# Mutating a nanobody against an HTH luxR-type domain

The nanobody in this study covers a mostly helical surface of an HTH luxR-type domain-containing protein from Eubacteriales. The patch combines exposed aromatic and hydrophobic side chains with charged ones, and takes in nearby loops and the end of the chain.

Target sequence: MSWIDKIRMKKSRLGQPNFYENNGAYQQRLSLLTTLEYKIFMFLREGFSTEECSQRLNMKRSDVKAHVNSIYSKLNVISSAELIVKYREDS

Starting nanobody: QVQLQESGGGLVQAGSSLRLACAATGSDFVASRMGWYRQAPGKQRGMVAIISFAGRTKYADSVKGRFTISRDNAKNTVYLQMNSLKPEDTATYYCHAKVSIKGSGIFSLEDYWGQGTQVTVSS

Backbone model:
Amino acid sequence: MSWIDKIRMKKSRLGQPNFYENNGAYQQRLSLLTTLEYKIFMFLREGFSTEECSQRLNMKRSDVKAHVNSIYSKLNVISSAELIVKYREDS
Amino acid sequence: QVQLQESGGGLVQAGSSLRLACAATGSDFVASRMGWYRQAPGKQRGMVAIISFAGRTKYADSVKGRFTISRDNAKNTVYLQMNSLKPEDTATYYCHAKVSIKGSGIFSLEDYWGQGTQVTVSS
Repeated sequence: MSWIDKIRMKKSRLGQPNFYENNGAYQQRLSLLTTLEYKIFMFLREGFSTEECSQRLNMKRSDVKAHVNSIYSKLNVISSAELIVKYREDS
Repeated sequence: QVQLQESGGGLVQAGSSLRLACAATGSDFVASRMGWYRQAPGKQRGMVAIISFAGRTKYADSVKGRFTISRDNAKNTVYLQMNSLKPEDTATYYCHAKVSIKGSGIFSLEDYWGQGTQVTVSS
């Protein structure tokens, strides 16, 4: 591989804001979730509200909200919008 | 540690219906996206229908309006209702799931495939 090819590969990567696709820290943080938290996380990632989560899971809204706060802390995000951007499902 | 078991395939006449089912079994896993793919002899395996954990669906154009995918998250089971079957639907149908497994404290997202179930539609 020539040094020109190395420069082209580096420039191509710098032109793409794709670091969250290859960030093992996000994947490792997902492992901190309980099974219930992971199910709630999947609803949140699809844009569901806490109310919608409570209805789908047949849970009290206060319990769902407590789990959502735990998810935010474990995933190091402050909102569902940030969660969606950082943990977007591939393909 | 996760296994997918398909059922419901068979030989039917054109215009008939079939319902496929695929159950995911194992310990300490969560199935996220599930779906059905099919492969006819001499062709590549192609998507038929997929369904997200929350129930969002996508279909191949060739099956829209005839096939319906659904899931039961409590049973970790995905279904494919196939109506108005055509000879062109003849294929081996494979269940697919993206599964989250918490092994020794390490999260992984892995693809699992069933063994396949044959659907044959005669004219």

Every structure and outcome here comes from computation, not from measurement. Residues are numbered sequentially along each chain, without an antibody numbering scheme.

At the start, the nanobody's CDR2 loop lays F53 against target K39, M42 and F43, while S52 and A54 meet target E46. From CDR1, V30 touches target Y38 and M42, and R33 reaches the backbone of target S91. CDR3 approaches target L30, S31, L33 and Y38. Each mutant is made from, and compared with, the best nanobody so far, called the working design.

## 1. R to T at position 56

With R to T at position 56, the mutant will presumably bind on par with the working design. This CDR2 arginine only grazes target E46, whereas threonine forms a hydrogen bond with it. Meanwhile, the backbone of nanobody A54 loses its own bond to E46, so the two changes may cancel. The arginine stays.

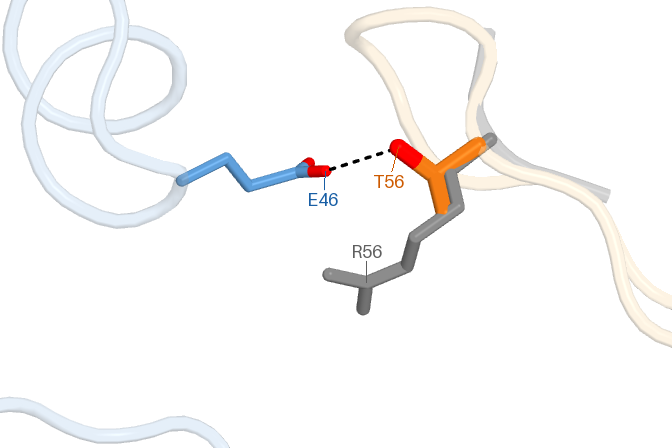
R to T at position 56 beside target E46, with the old side chain in gray, the new one in orange and target residues in blue. In every panel, a dashed line is a polar contact in that particular model; the text goes by what most predictions agree on, which may be fewer bonds.

## 2. F to E at position 53 and K to Y at position 102

Together, F to E at position 53 and K to Y at position 102 have a strongly detrimental effect on predicted binding. The mutant cannot be placed reliably on the target. Before, F53 rests against target K39, M42 and F43, and K102 in CDR3 hydrogen-bonds to the backbone of target L33. Putting a charge on a largely nonpolar patch is a plausible cause, but the two mutations cannot be separated. Neither is kept.

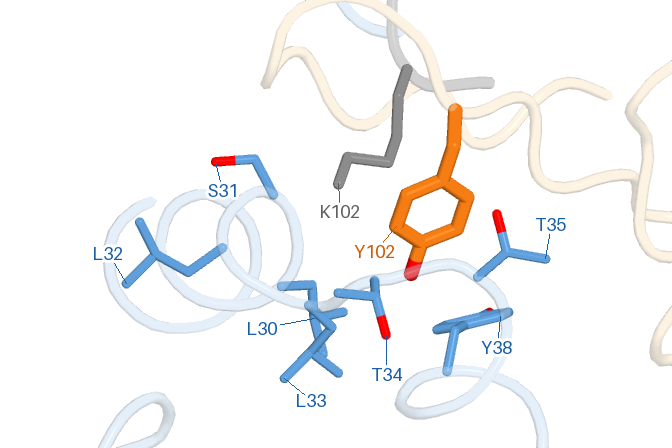
K to Y at position 102, with target residues L30 through T35 and Y38.

## 3. A to N at position 54

Relative to the working design, A to N at position 54 makes the predicted interaction far weaker. The CDR2 alanine nestles among target F43, E46 and F48, and its backbone hydrogen-bonds to target E46 and R56. With asparagine, no dependable binding geometry emerges. A larger, polar side chain probably does not fit this snug space, and the alanine remains.

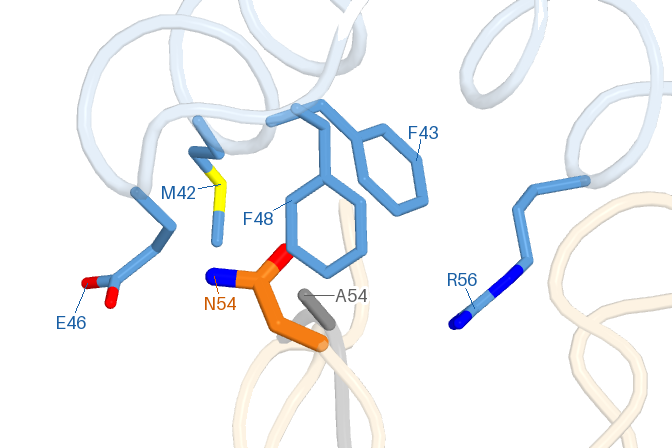
A to N at position 54 among target M42, F43, E46, F48 and R56.

## 4. R to S at position 56 and F to G at position 107

With R to S at position 56 and F to G at position 107, the modelled interface binds about as before. Serine, like threonine, hydrogen-bonds to target E46, and nanobody A54 again loses its bond there. Glycine gives up the CDR3 ring's packing against target L30, S31 and Y38, but makes a backbone hydrogen bond to target Q27. Nanobody S100 also loses its bond to target Y38. The new bonds may offset these losses, and the working design is unchanged.

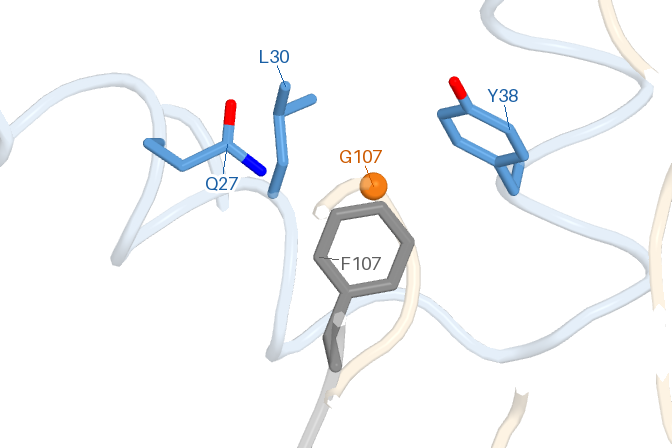
F to G at position 107 near target Q27, L30 and Y38, with the old nanobody laid onto the new pose.

## 5. F to W at position 53

The mutant carrying F to W at position 53 is expected to bind more strongly than the working design. Tryptophan keeps the packing against target K39, M42 and F43. It adds a hydrogen bond to the backbone of K39, and its own backbone now bonds to target E46. The indole likely suits this spot because it pairs a broad nonpolar face with an NH donor that phenylalanine lacks. This mutant becomes the working design.

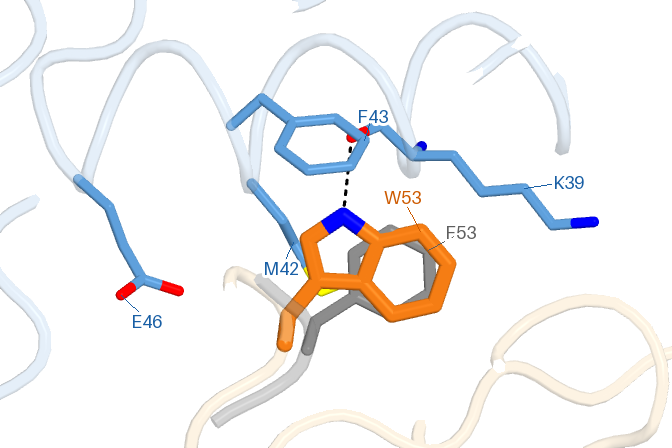
F to W at position 53 against target K39, M42, F43 and E46.

## 6. I to Y at position 106

The computed effect of I to Y at position 106 on binding is neutral. The CDR3 isoleucine has no persistent contact with the target, while tyrosine leans on target Q28 and hydrogen-bonds to it. Polar contacts at the edge of an interface compete with water, which may be why this one earns nothing. The mutation is not adopted.

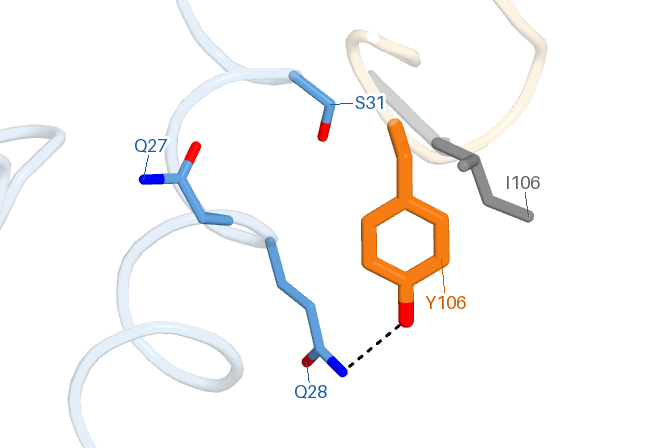
I to Y at position 106 near target Q27, Q28 and S31.

## 7. L to V at position 109

Changing L to V at position 109 makes the predicted interaction neither stronger nor weaker. Both side chains merely brush target Y38 from CDR3, so there is probably little packing to lose by shortening the leucine. The working design keeps L109.

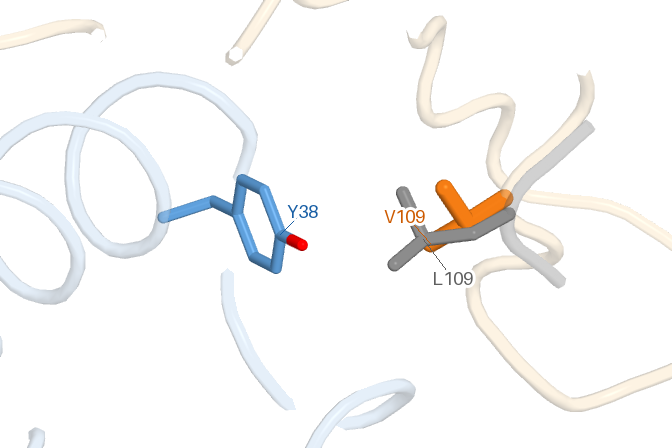
L to V at position 109 beside target Y38.

## 8. L to N at position 109

With L to N at position 109, the interface is predicted to bind no differently. Asparagine makes the same glancing contact with target Y38 as leucine. When a shorter residue and a polar one are both tolerated, the side chain likely contributes little. Leucine again stays.

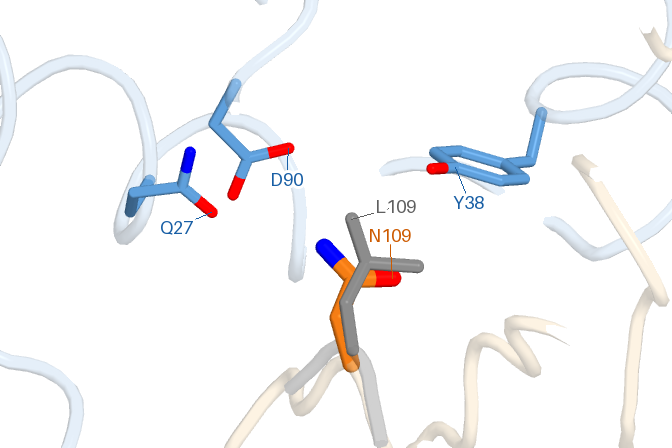
L to N at position 109 with target Q27, Y38 and D90, the old nanobody superimposed on the new pose.

## 9. W to V at position 53

The mutant with W to V at position 53 will presumably bind far more weakly than the working design. Tryptophan spans target K39, M42 and F43 and hydrogen-bonds to K39 and E46, while the valine mutant has no trustworthy pose. Valine is hydrophobic too, but is probably too short to cover the patch. W53 is retained.

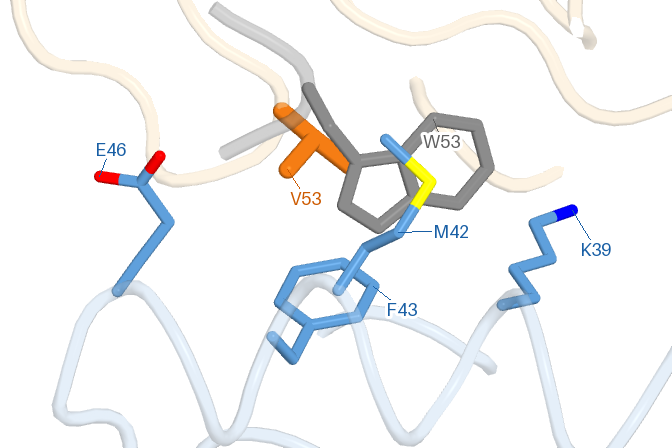
W to V at position 53, with target K39, M42, F43 and E46.

## 10. K to E at position 102 and L to D at position 109

The joint effect of K to E at position 102 and L to D at position 109 on predicted binding is detrimental. In the working design, K102 hydrogen-bonds to the backbones of target S31 and L33, and L109 skims target Y38. Neither acidic replacement holds a contact.

The nanobody shifts and its I101 meets target Y38, but V30 leaves target M42, and W53 and A54 lose their bonds to target K39 and E46, respectively. Glutamate cannot donate to backbone carbonyls as lysine can, which may contribute, although the aspartate could matter too. Both mutations are dropped.

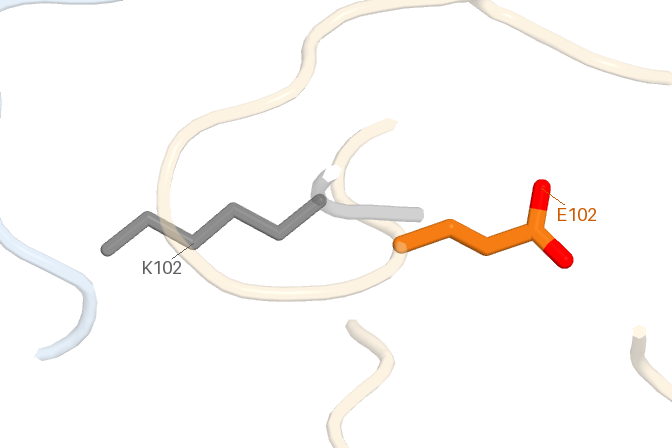
K to E at position 102, with the old nanobody laid onto the new pose and no target residue close enough to draw.

## 11. V to P at position 30

Relative to the working design, V to P at position 30 makes the modelled interaction stronger. The CDR1 valine touches target Y38, K39 and M42, while proline touches only K39. The gain seems to lie with its neighbors: as the pose shifts, nanobody F29 settles against target T35 and Y38, and the backbone of nanobody D28 hydrogen-bonds to T35. Nanobody K102 loses its bond to target L33.

Proline restricts the backbone and may favor a loop shape that presents F29 to the target. The mutation joins W53 in the working design.

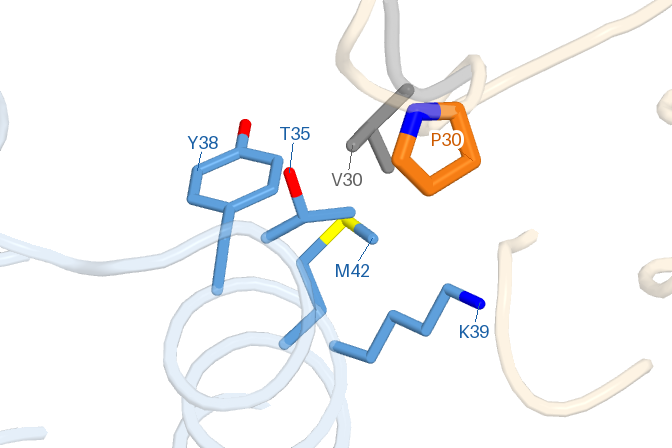
V to P at position 30 near target T35, Y38, K39 and M42.

## 12. S to N at position 52

With S to N at position 52, the interface is predicted to bind worse. The CDR2 serine hydrogen-bonds to target E46, and asparagine reaches both E46 and target E89. Nanobody P30 gains contact with target Y38 and M42, and K102 recovers its bond to target L33.

However, the backbones of nanobody W53 and A54 lose their bonds to E46, as does that of D28 to target T35. The longer side chain may disturb the close fit of CDR2, so serine stays.

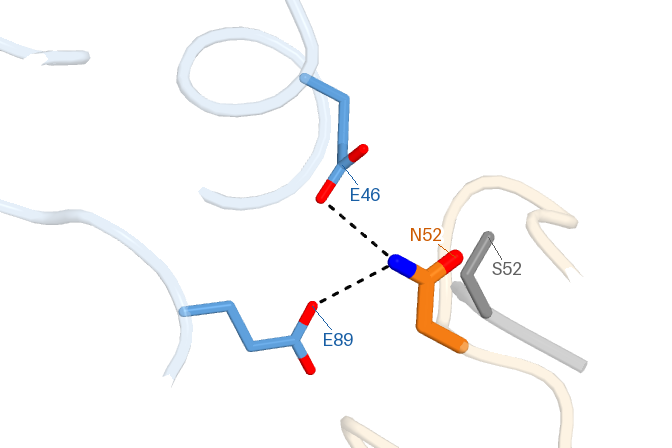
S to N at position 52 with target E46 and E89.

## 13. A to N at position 54

Made now alongside P30 and W53, A to N at position 54 is expected to give far weaker binding than the working design. Alanine still sits against target F43, E46 and F48, with backbone bonds to target E46 and R56, and asparagine again leaves the pose uncertain. The same result in a different background supports a tight size limit here. A54 is kept.

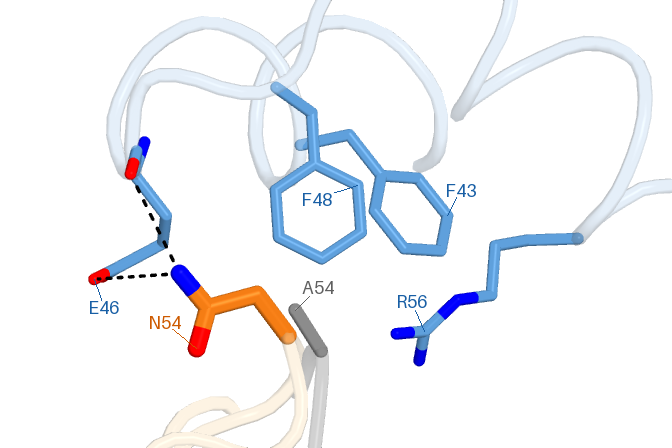
A to N at position 54 beside target F43, E46, F48 and R56.

## 14. W to I at position 53 and S to G at position 100

Combining W to I at position 53 with S to G at position 100 is highly detrimental to computed binding. The pair removes the indole from target K39, M42 and F43, along with the CDR3 serine that touches and hydrogen-bonds to target Y38. No convincing complex is found. Losing the ring could be enough, judging by valine, but the glycine's share is unknown. Neither is carried forward.

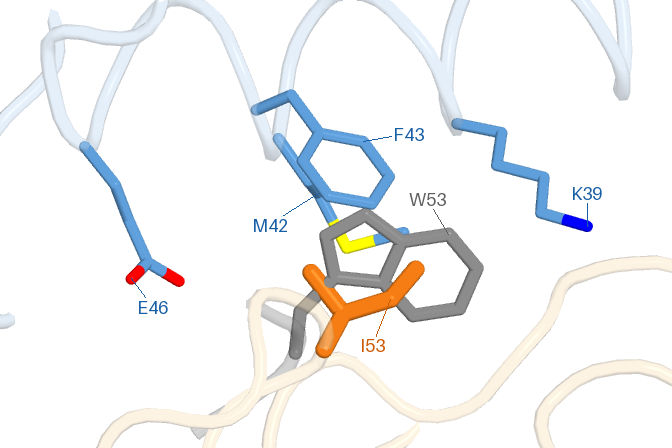
W to I at position 53, with target K39, M42, F43 and E46.

## 15. W to V at position 53

With P30 now in place, W to V at position 53 makes the predicted interaction much weaker. Once more, the mutant has no reliable placement without tryptophan's packing against target K39, M42 and F43. The added CDR1 contacts apparently cannot compensate, and tryptophan stays.

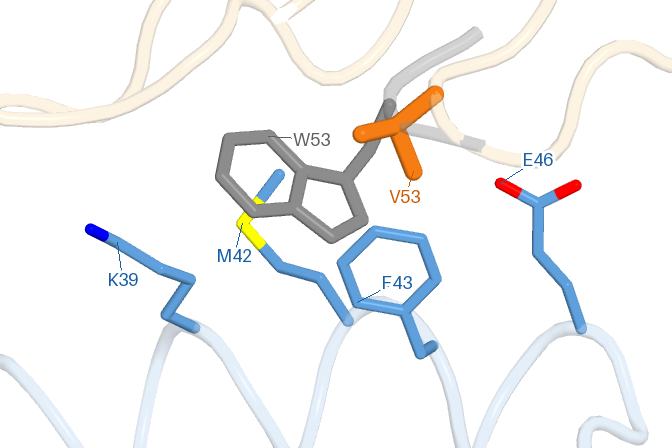
W to V at position 53 near target K39, M42, F43 and E46.

## 16. R to I at position 56

With R to I at position 56, the modelled interface binds worse. In the present working design, the arginine lies against target E46, forms a salt bridge with it and hydrogen-bonds to its backbone. Isoleucine hardly reaches E46, although nanobody R33 regains a bond to the backbone of target S91.

Threonine and serine, tolerated in an earlier background, could each hydrogen-bond to E46. Isoleucine's side chain cannot, which suggests that the position needs polarity. Arginine is retained.

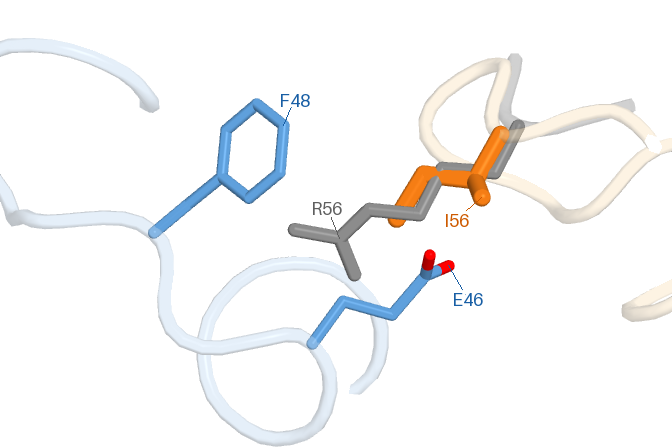
R to I at position 56 beside target E46 and F48.

## 17. W to L at position 53 and S to F at position 108

The mutant with W to L at position 53 and S to F at position 108 will presumably bind far more weakly than the working design. Leucine touches target M42, F43 and E46, but lacks tryptophan's hydrogen bonds and its contact with target K39. Position 108 in CDR3 makes no lasting contact with either side chain.

The pose moves, giving nanobody P30, F107 and L109 new contacts with target M42, Q27 and E89, respectively. Nanobody D28 and S52 lose their bonds to target T35 and E46, and A54 leaves target F43. The missing ring is the likelier cause, though it is not isolated here. Both mutations are discarded.

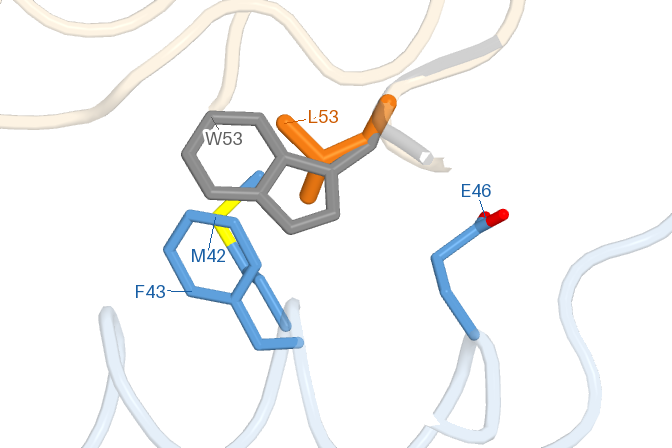
W to L at position 53 against target M42, F43 and E46, with the old nanobody overlaid on the new pose.

## 18. K to H at position 102 and G to R at position 105

The effect of K to H at position 102 together with G to R at position 105 on predicted binding is favorable. Both original CDR3 residues hydrogen-bond to target S31, and the lysine also rests against it. Histidine only grazes target L30, S31 and L33, and arginine just reaches target Q28 and S31.

Elsewhere, nanobody F29 gains contact with target T34 and R33 bonds to the backbone of target S91, while S100 loses its bond to target Y38. These contacts do not clearly explain the gain, and neither mutation can be credited alone. Both enter the working design.

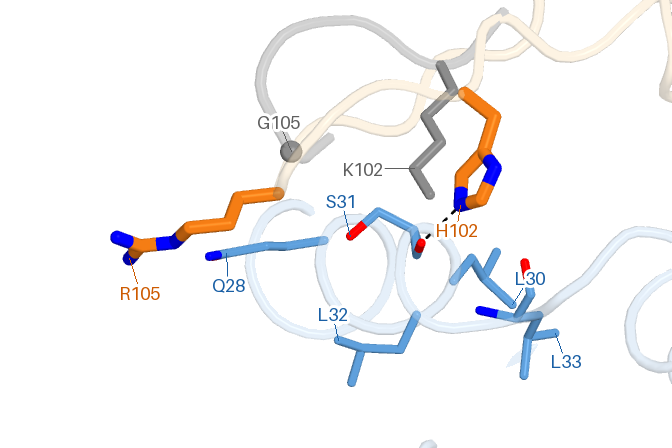
K to H at position 102 and G to R at position 105, with target Q28 and L30 through L33.

## 19. F to S at position 107

Relative to the working design, F to S at position 107 makes the computed interaction weaker. The ring lies against target Q27, L30, S31 and Y38, whereas serine makes no sustained contact. Nanobody S100 also leaves Y38. New contacts from nanobody P30 to target Y38 and M42, and from S32 to target E89, apparently fall short.

Glycine was tolerated here in an earlier double mutant, but it gained a backbone bond to Q27. Serine offers no such replacement, which may explain the difference. F107 stays.

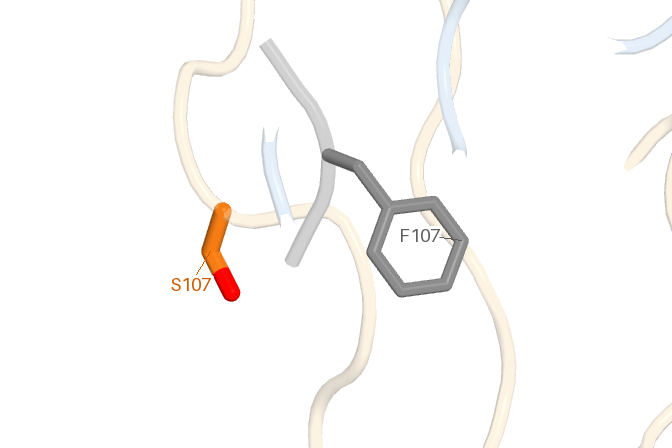
F to S at position 107, with the old nanobody laid onto the new pose and no target residue near enough to show.

## The final design

The best design carries V to P at position 30, F to W at position 53, K to H at position 102 and G to R at position 105. It is predicted to bind far better than the starting nanobody, and its interface is modelled with confidence.

Final nanobody: QVQLQESGGGLVQAGSSLRLACAATGSDFPASRMGWYRQAPGKQRGMVAIISWAGRTKYADSVKGRFTISRDNAKNTVYLQMNSLKPEDTATYYCHAKVSIHGSRIFSLEDYWGQGTQVTVSS

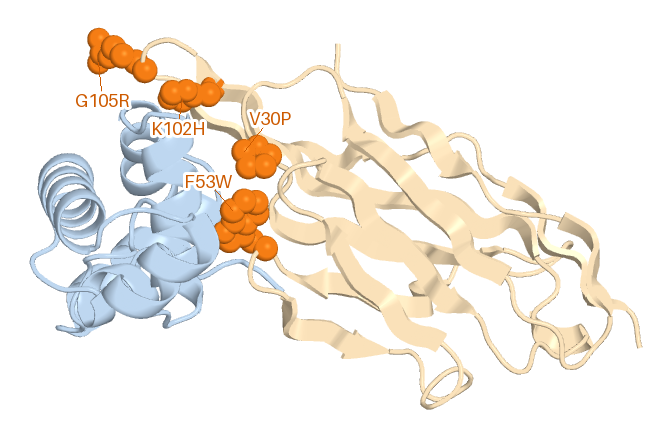
The whole final complex, with the target in pale blue, the nanobody in pale orange and the side chains that differ from the start as orange spheres.

## What this target wants from a binder

The predictions favor an interface centered on CDR2. Position 53 needs a large aromatic side chain over target K39, M42 and F43, with tryptophan preferred to phenylalanine. Position 54 suits a small alanine beside target F43 and F48. Around target E46, the models favor a compact serine at position 52 and a hydrogen-bonding side chain at position 56.

On the flanks, they favor proline at position 30, accompanied by nanobody F29 against target T34, T35 and Y38. The ring of nanobody F107 is worth keeping near target L30 and Y38 unless another contact replaces it. H102 and R105 are favored as a pair, while the single mutations at positions 106 and 109 make little difference.

The predictions argue against giving up the aromatic ring at position 53, placing asparagine at 52 or 54, using isoleucine at 56, and making 102 and 109 acidic together. Extra hydrogen bonds bring no predicted gain when they cost CDR2 its backbone bonds to target E46.